The target was an HTH marR-type domain-containing protein.

Target sequence: MNDIDAPLPPDVLARRLTEVYDLVGPLYRRAQRGVEQGLAADGLSVGVRAVLTMLRRGGPMTVPQMGRAQAISRQFVQRMVNEAAALDLVESIPNPAHRRSSLIRLTDRGRAAIDGVLDREHRLLREVGSDLTDADVTTCLRVLGAMLTALDHVADA

Starting binder sequence: SEEEEKEEKLAKILEYIKLFQKDVIEEAKEMVEEGVSKKEKRRFYDNAWFFSQLMVLQYMAVADPDDKEAIEEVKKMRKSFLKELKKILS

Co-folded model of the target and the binder:
């Protein structure tokens, strides 16, 4: 009787994780082609798009919060917020939690711009595997997360 | 002219690449002085690696695909930047 919920023996686990790893390269390369095509189509700079995406996903944020979320320079995030504001895509509002900082949020124009970008991207993804469940995606994220954690120490070698 | 507008757009993209690289290098030095963990350094490097690639793709989206020297120079700028960043964070 197979116990499909039991942890895999180490050498079996290694073989199965190799199958996962073998998909990463092709997936990454195909995703990069899609990103290049989207950048050509939407006309937003990479930085402005990153700011709008963070705000669309997480709601209003401070510049330090955006820097931590993207793990890029806080100074550079501020430059991109300034560019987005000049295009009337974002605006500053008071931060009730911290009076010395401002929250950045999408304007109506900013929301429309990023929604157009995301809709283009999502059209292709909606056609991926009609039978995938939330449980499938959650398990995939857990497996990929475990692999990333285990491989942290390889870069030290 | 249309050619002048394209050249201006490319110059602006290059300016932002240089500002990005400068800002990231400065923050990396601050992270080292503050004594942040190896895990935080690795995450910072991985994100800078990814974001810098997106900026190269943005340049390529505007550039003349036949201008191989300009495209290779931008890729070389990224490689030099990542080498310096890794050295600082090591």
């Amino acid at each position: 009787m197979n116990d499909i919920d039991a942890p895999l023996p180490p050498d079996v686990l290694a073989r199965r994780l190799t199958e996962v790893y073998d998909l990463v390269g092709p997936l990454y390369r195909r995703a990069q082609r899609g990103v290049e095509q989207g950048l050509a189509a939407d006309g937003l700079s990479v930085g402005v798009r990153a700011v709008l995406t963070m705000l669309r996903r997480g709601g209003p944020m401070t510049v330090p919060q955006m820097g931590r979320a993207q793990a890029i320079s806080r100074q550079f995030v501020q430059r991109m917020v300034n560019e987005a504001a000049a295009l009337d895509l974002v605006e500053s509002i008071p931060n009730p939690a911290h009076r010395r900082s401002s929250l950045i949020r999408l304007t109506d124009r900013g929301r429309a711009a990023i929604d157009g970008v995301l809709d283009r991207e999502h059209r292709l993804l909606r056609e991926v595997g009609s039978d995938l469940t939330d449980a499938d995606v959650t398990t995939c994220l857990r497996v990929l997360g475990a692999m990333l954690t285990a491989l942290d120490h390889v870069a030290d070698a | 002219s249309e050619e002048e507008e394209k050249e201006e757009k490319l110059a602006k993209i290059l300016e932002y690449i240089k500002l990005f690289q400068k800002d990231v290098i400065e923050e990396a030095k601050e992270m080292v002085e503050e004594g942040v963990s190896k895990k935080e350094k690795r995450r910072f490097y991985d994100n800078a690696w990814f974001f810098s690639q997106l900026m190269v793709l943005q340049y390529m989206a505007v550039a003349d695909p036949d201008d191989k020297e300009a495209i290779e120079e931008v890729k070389k700028m990224r490689k030099s930047f990542l080498k310096e960043l890794k050295k600082i964070l090591s």

All structures and binding outcomes described here were predicted by computation, and none was measured in an assay.

Step 1 introduced Y16M+F20L+R43T+L57Q into the starting binder, and predicted binding was sharply reduced. Binder Y16 had rested against target M80, F20 against target I72 and F76, and L57 against target V35 and E36, while R43 only grazed the target. The variant could not be placed reliably. Thinner hydrophobic packing may have been responsible, but no single mutation could be blamed.

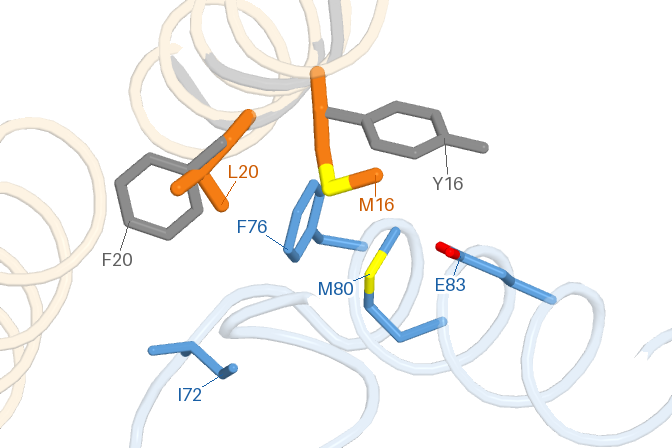
Y16M and F20L near target I72, F76, M80 and E83, overlaid on the earlier pose, with old side chains gray, new ones orange and target residues blue. Throughout, dashed lines are the polar contacts of just the one model drawn; the description keeps to bonds found in a majority of the models.

In step 2, L19D made the modelled interaction much weaker. Binder L19, in helix 1, had packed against target R79. Although aspartate can pair with arginine, no dependable complex emerged, suggesting that this version of the binder relied on the leucine.

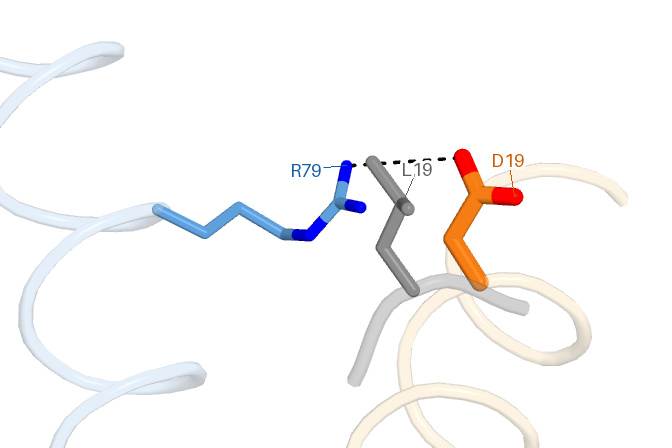
L19D beside target R79.

Step 3 tested Q58M, and computed binding fell steeply. Binder Q58, in helix 2, had lain against target S45 and V46 and hydrogen-bonded to the V46 backbone. Methionine lacks the amide for that bond, which may explain why the variant had no well-defined binding mode.

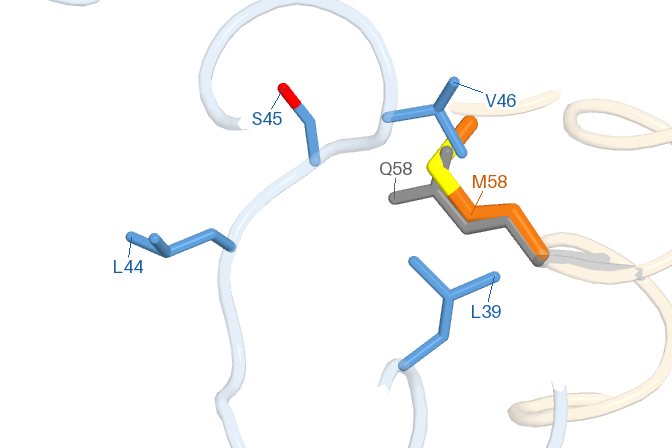
Q58M near target L39, L44, S45 and V46, overlaid on the earlier pose.

K12V+D23N, in step 4, was predicted to be severely damaging. Binder K12 had no consistent contact, whereas D23 packed on target Q75 and F76, hydrogen-bonded to the F76 backbone and formed a salt bridge with target R79. The variant's placement was uncertain. Losing the aspartate's charge was the likelier cause, although it was not tested alone.

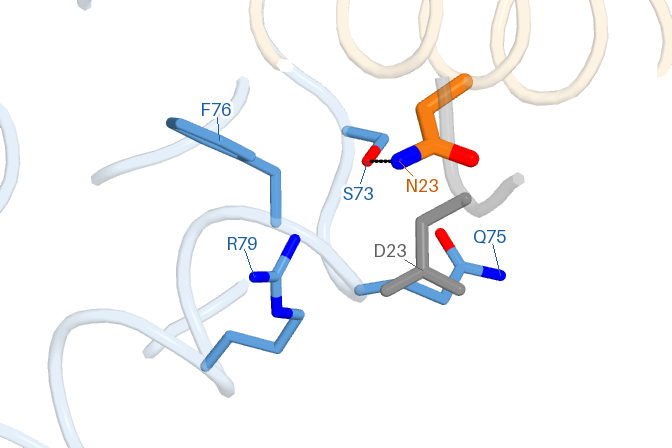
D23N with target S73, Q75, F76 and R79.

Step 5 made D23E, which ranked worse. Glutamate kept the same contacts with target Q75, F76 and R79, but binder F51 lost its packing on target F76. The extra methylene may have shifted the fit, implying that length mattered here as well as charge.

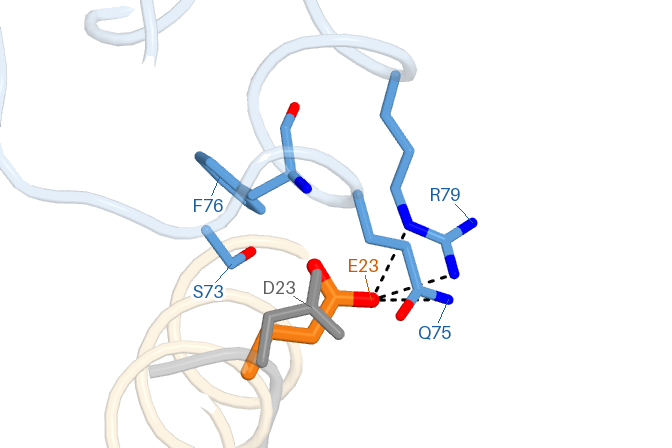
D23E with target S73, Q75, F76 and R79.

With N47S+M60K in step 6, predicted binding improved, and this variant became the baseline. Binder S47, in helix 2, kept the asparagine's hydrogen bond to the target Q70 backbone and its contact with A71, but no longer packed on Q70. Binder position 60 only brushed target E36 before and after, while binder L57 gained contact with target Q32. A smaller polar residue by the loop or a positive charge near E36 could have helped; the two were not separated.

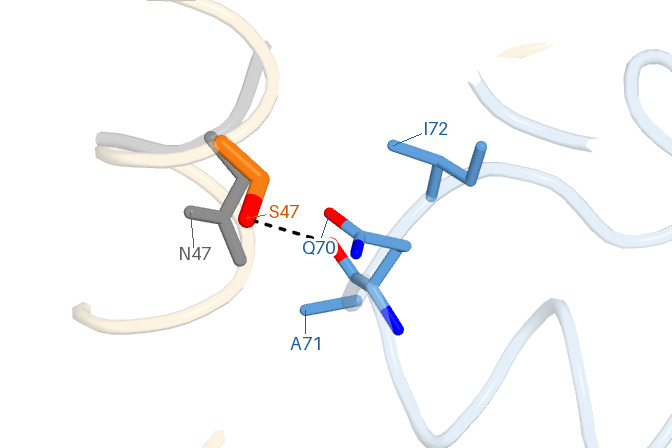
N47S beside target Q70, A71 and I72.

Step 7 combined S47G+F51L, and computed binding went down. Glycine lost the serine's contacts with target Q70 and A71. Binder F51 had reached target V46, A50 and I72, whereas leucine reached only I72. Hydrogen bonds from binder D23 and R43 to the target backbone also disappeared, suggesting a general loosening attributable to either mutation or both.

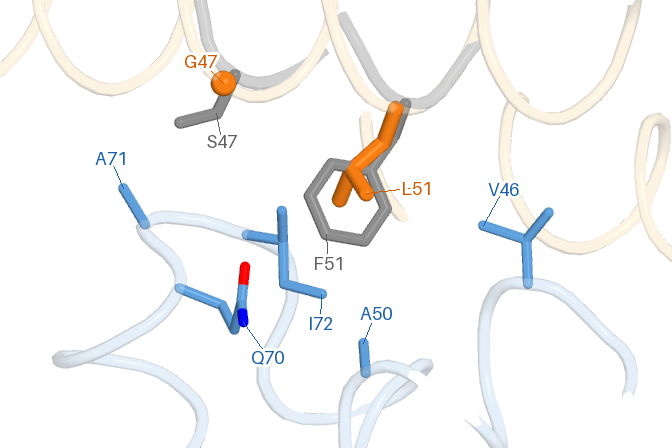
F51L and S47G with target V46, A50, Q70, A71 and I72.

In step 8, L19D+A61S left predicted binding essentially unchanged, and the baseline was retained. Binder D19 kept the leucine's contact with target R79 and added a salt bridge, while S61 touched target L39 as well as the alanine's partner, A40. The contrast with step 2 suggested that the cost of L19D depended on the surrounding sequence.

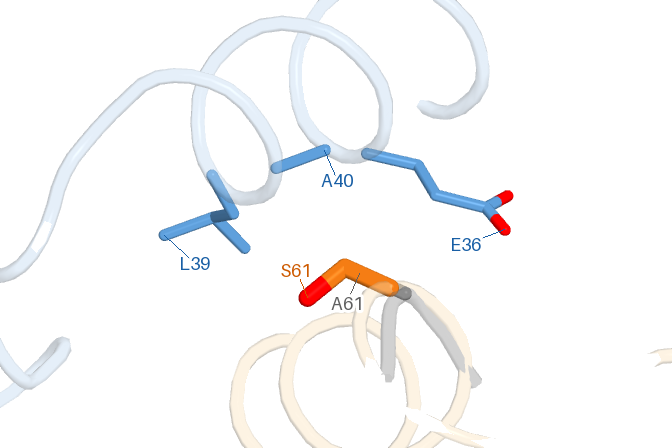
A61S near target E36, L39 and A40.

S47L, in step 9, ranked far worse, with no credible bound arrangement. Leucine could not reproduce the serine's hydrogen bond to the target Q70 backbone, and its bulk probably fitted poorly against target A71.

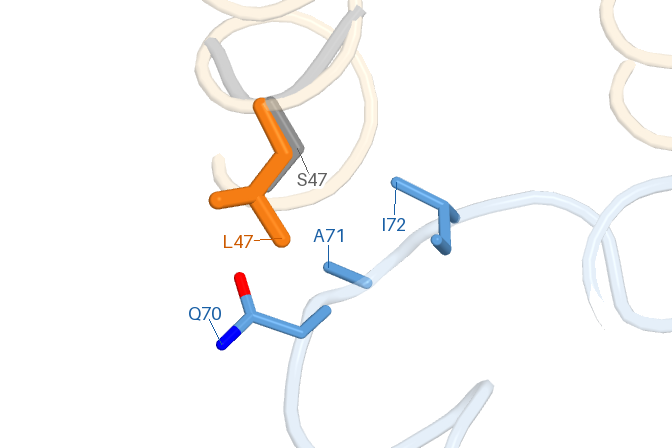
S47L near target Q70, A71 and I72, overlaid on the earlier pose.

Step 10 introduced F20Y+D23E+W49F+L54F, and the modelled interaction became far weaker. In the baseline, binder F20 and D23 met target F76, W49 lay against target Y28, and L54 against target V46. No reliable complex remained to inspect. D23E had already been unfavorable alone, and the three changes in packing side chains may have compounded it.

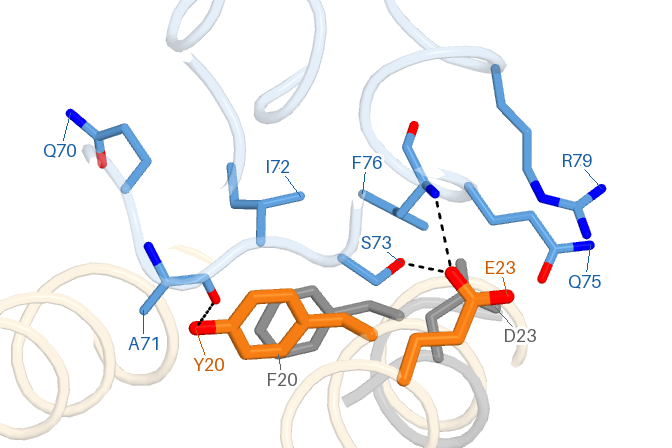
D23E and F20Y with target Q70, A71, I72, S73, Q75, F76 and R79.

For L19D+F20I, in step 11, predicted binding was greatly reduced and the binder's position became uncertain. The replaced residues had packed on target R79 and F76, respectively. Isoleucine may have been a poor substitute for an aromatic ring against F76, but the variable behavior of L19D prevented a firm attribution.

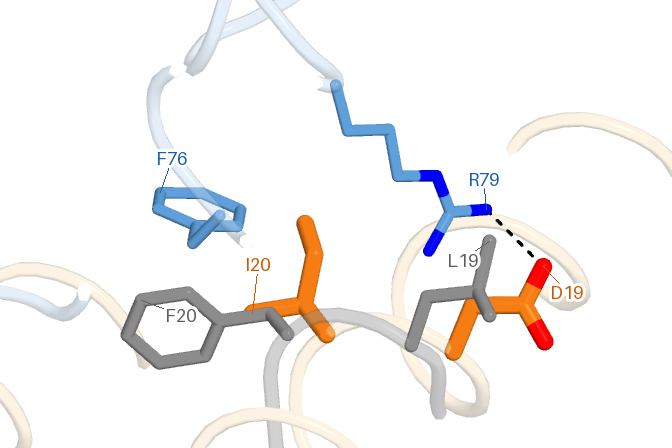
F20I and L19D beside target F76 and R79.

Step 12 tested R42Y+R43Y+F51L+M55Y, which was predicted to be damaging. Binder Y42 lost the arginine's salt bridge to target D152. Y43 kept a hydrogen bond to the target A69 backbone but lost contact with R68 and A71, and L51 again retained only target I72. Binder Y55 preserved the methionine's packing on target F76 and added V46 and a hydrogen bond to the G47 backbone, apparently without offsetting the losses.

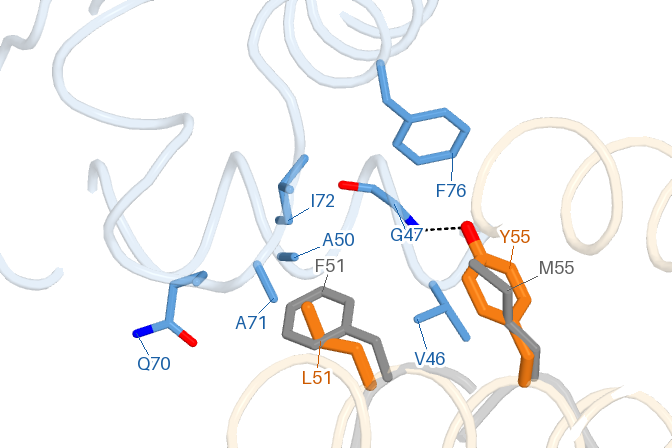
F51L and M55Y with target V46, G47, A50, Q70, A71, I72 and F76.

In step 13, F51L+Q53N+K79E+S80K raised computed binding and was adopted as the baseline. Binder Q53 had only skimmed target Y28 and Q32, whereas the shorter N53 hydrogen-bonded to Y28. Binder positions 79 and 80, in helix 3, had no lasting target contact before or after. L51 again gave up target V46 and A50 but kept I72, binder R42 lost target D152, and binder F44 lost target A71. The new hydrogen bond was a plausible but unisolated source of the gain, and leucine at 51 was evidently compatible with improvement.

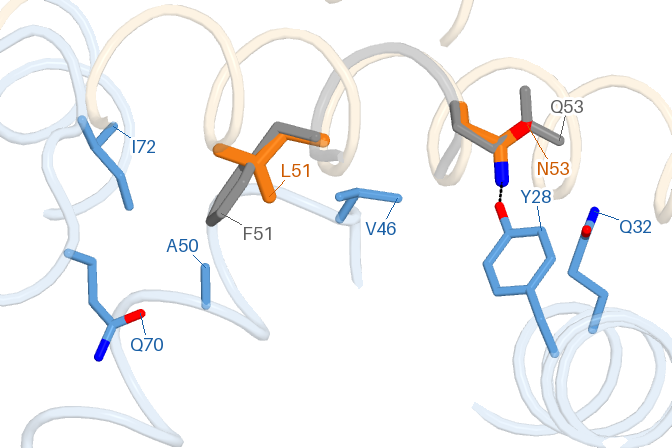
F51L and Q53N with target Y28, Q32, V46, A50, Q70 and I72.

Y16D, in step 14, strengthened the modelled interaction and was carried into the baseline. The binder's tyrosine had packed against target S45 and M80. Aspartate gave up both contacts and sat near the like-charged target E83. These contacts did not explain the gain, although they indicated that the ring was dispensable in this background.

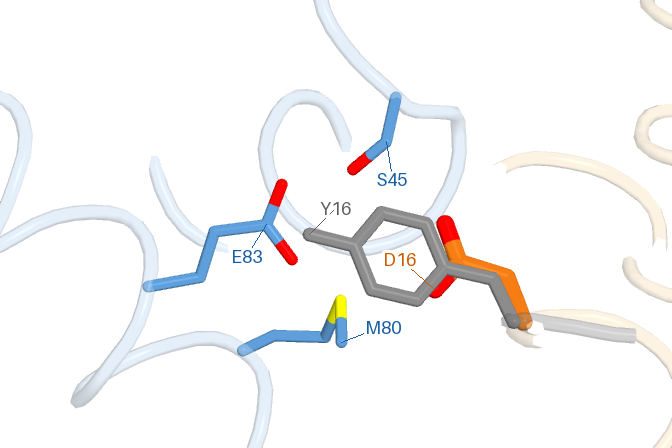
Y16D near target S45, M80 and E83.

Step 15 made A70S+K87E, which was predicted to be tolerated but brought no clear benefit, so the baseline stood. Neither position in binder helix 3 engaged the target consistently before or after, in keeping with the neutral result. Binder R42 picked up a contact with target A155.

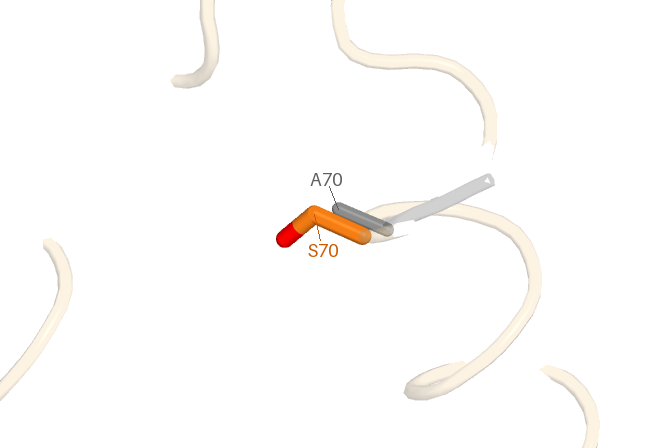
A70S, with no target residue close enough to be drawn.

With S47N+L51I+Q58E+K60M in step 16, computed binding dropped markedly. Binder E58 lost the glutamine's hydrogen bonds to the backbone of target L44 and V46. N47 bonded to the target Q70 backbone but, unlike serine, not to A71. I51 and M60 largely withdrew from target I72 and E36, respectively, although binder F44 gained target A71 and I72. The lost backbone bonds probably contributed, consistent with Q58M.

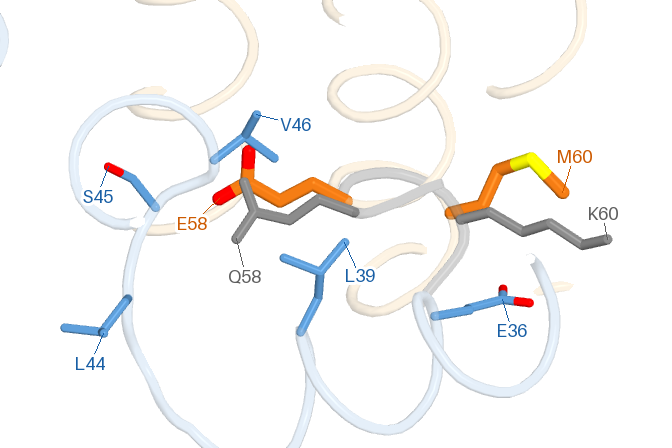
Q58E and K60M with target E36, L39, L44, S45 and V46.

Step 17 introduced F20W+R42L+L51I+K86D, which ranked far worse. Binder W20, L42 and I51 still packed on target F76, D152 and I72, respectively, but D86 lost the lysine's packing and backbone hydrogen bond with target D156. In helix 1, binder D23 lost packing on target Q75, and E27 lost hydrogen bonds to target S73 and R74. The larger tryptophan may have displaced this helix, although the mutations were not separated.

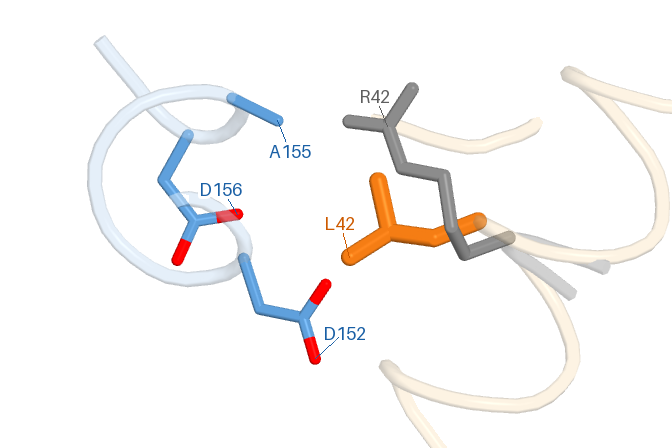
R42L near target D152, A155 and D156.

The best design came from step 14 and carried Y16D+N47S+F51L+Q53N+M60K+K79E+S80K. Its interface was modelled with confidence, and its predicted binding was greatly improved over the start.

Final binder sequence: SEEEEKEEKLAKILEDIKLFQKDVIEEAKEMVEEGVSKKEKRRFYDSAWFLSNLMVLQYKAVADPDDKEAIEEVKKMREKFLKELKKILS

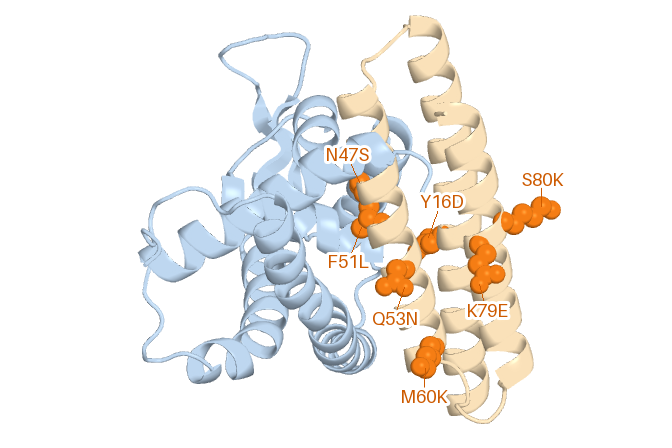
The final complex, with the target pale blue, the binder pale orange and side chains that differ from the start as orange spheres.

Overall, the predictions favored polar side chains of suitable length against the target's backbone. The best-supported binder positions were D23, a short acid reaching target F76 and R79; S47, a small hydrogen-bonding residue at target Q70 and A71; and Q58, an amide at target L44 and V46. Binder E27 and R43 added backbone bonds at target R74 and at R68 and A69, respectively. Hydrophobic packing came from binder F20 and M55 on target F76, L54 on V46, L51 on I72 and W49 on Y28. Binder N53 near target Y28 and K60 near target E36 were favored only within combinations, while aspartate outperformed tyrosine at binder position 16 for unclear reasons.

The predictions argued against lengthening binder D23, placing a bulky hydrophobic residue at 47, or removing the amide at 58. Leucine was the safer choice at 19. Replacements of F20 and isoleucine at 51 also looked unfavorable, although they were tested only alongside other mutations.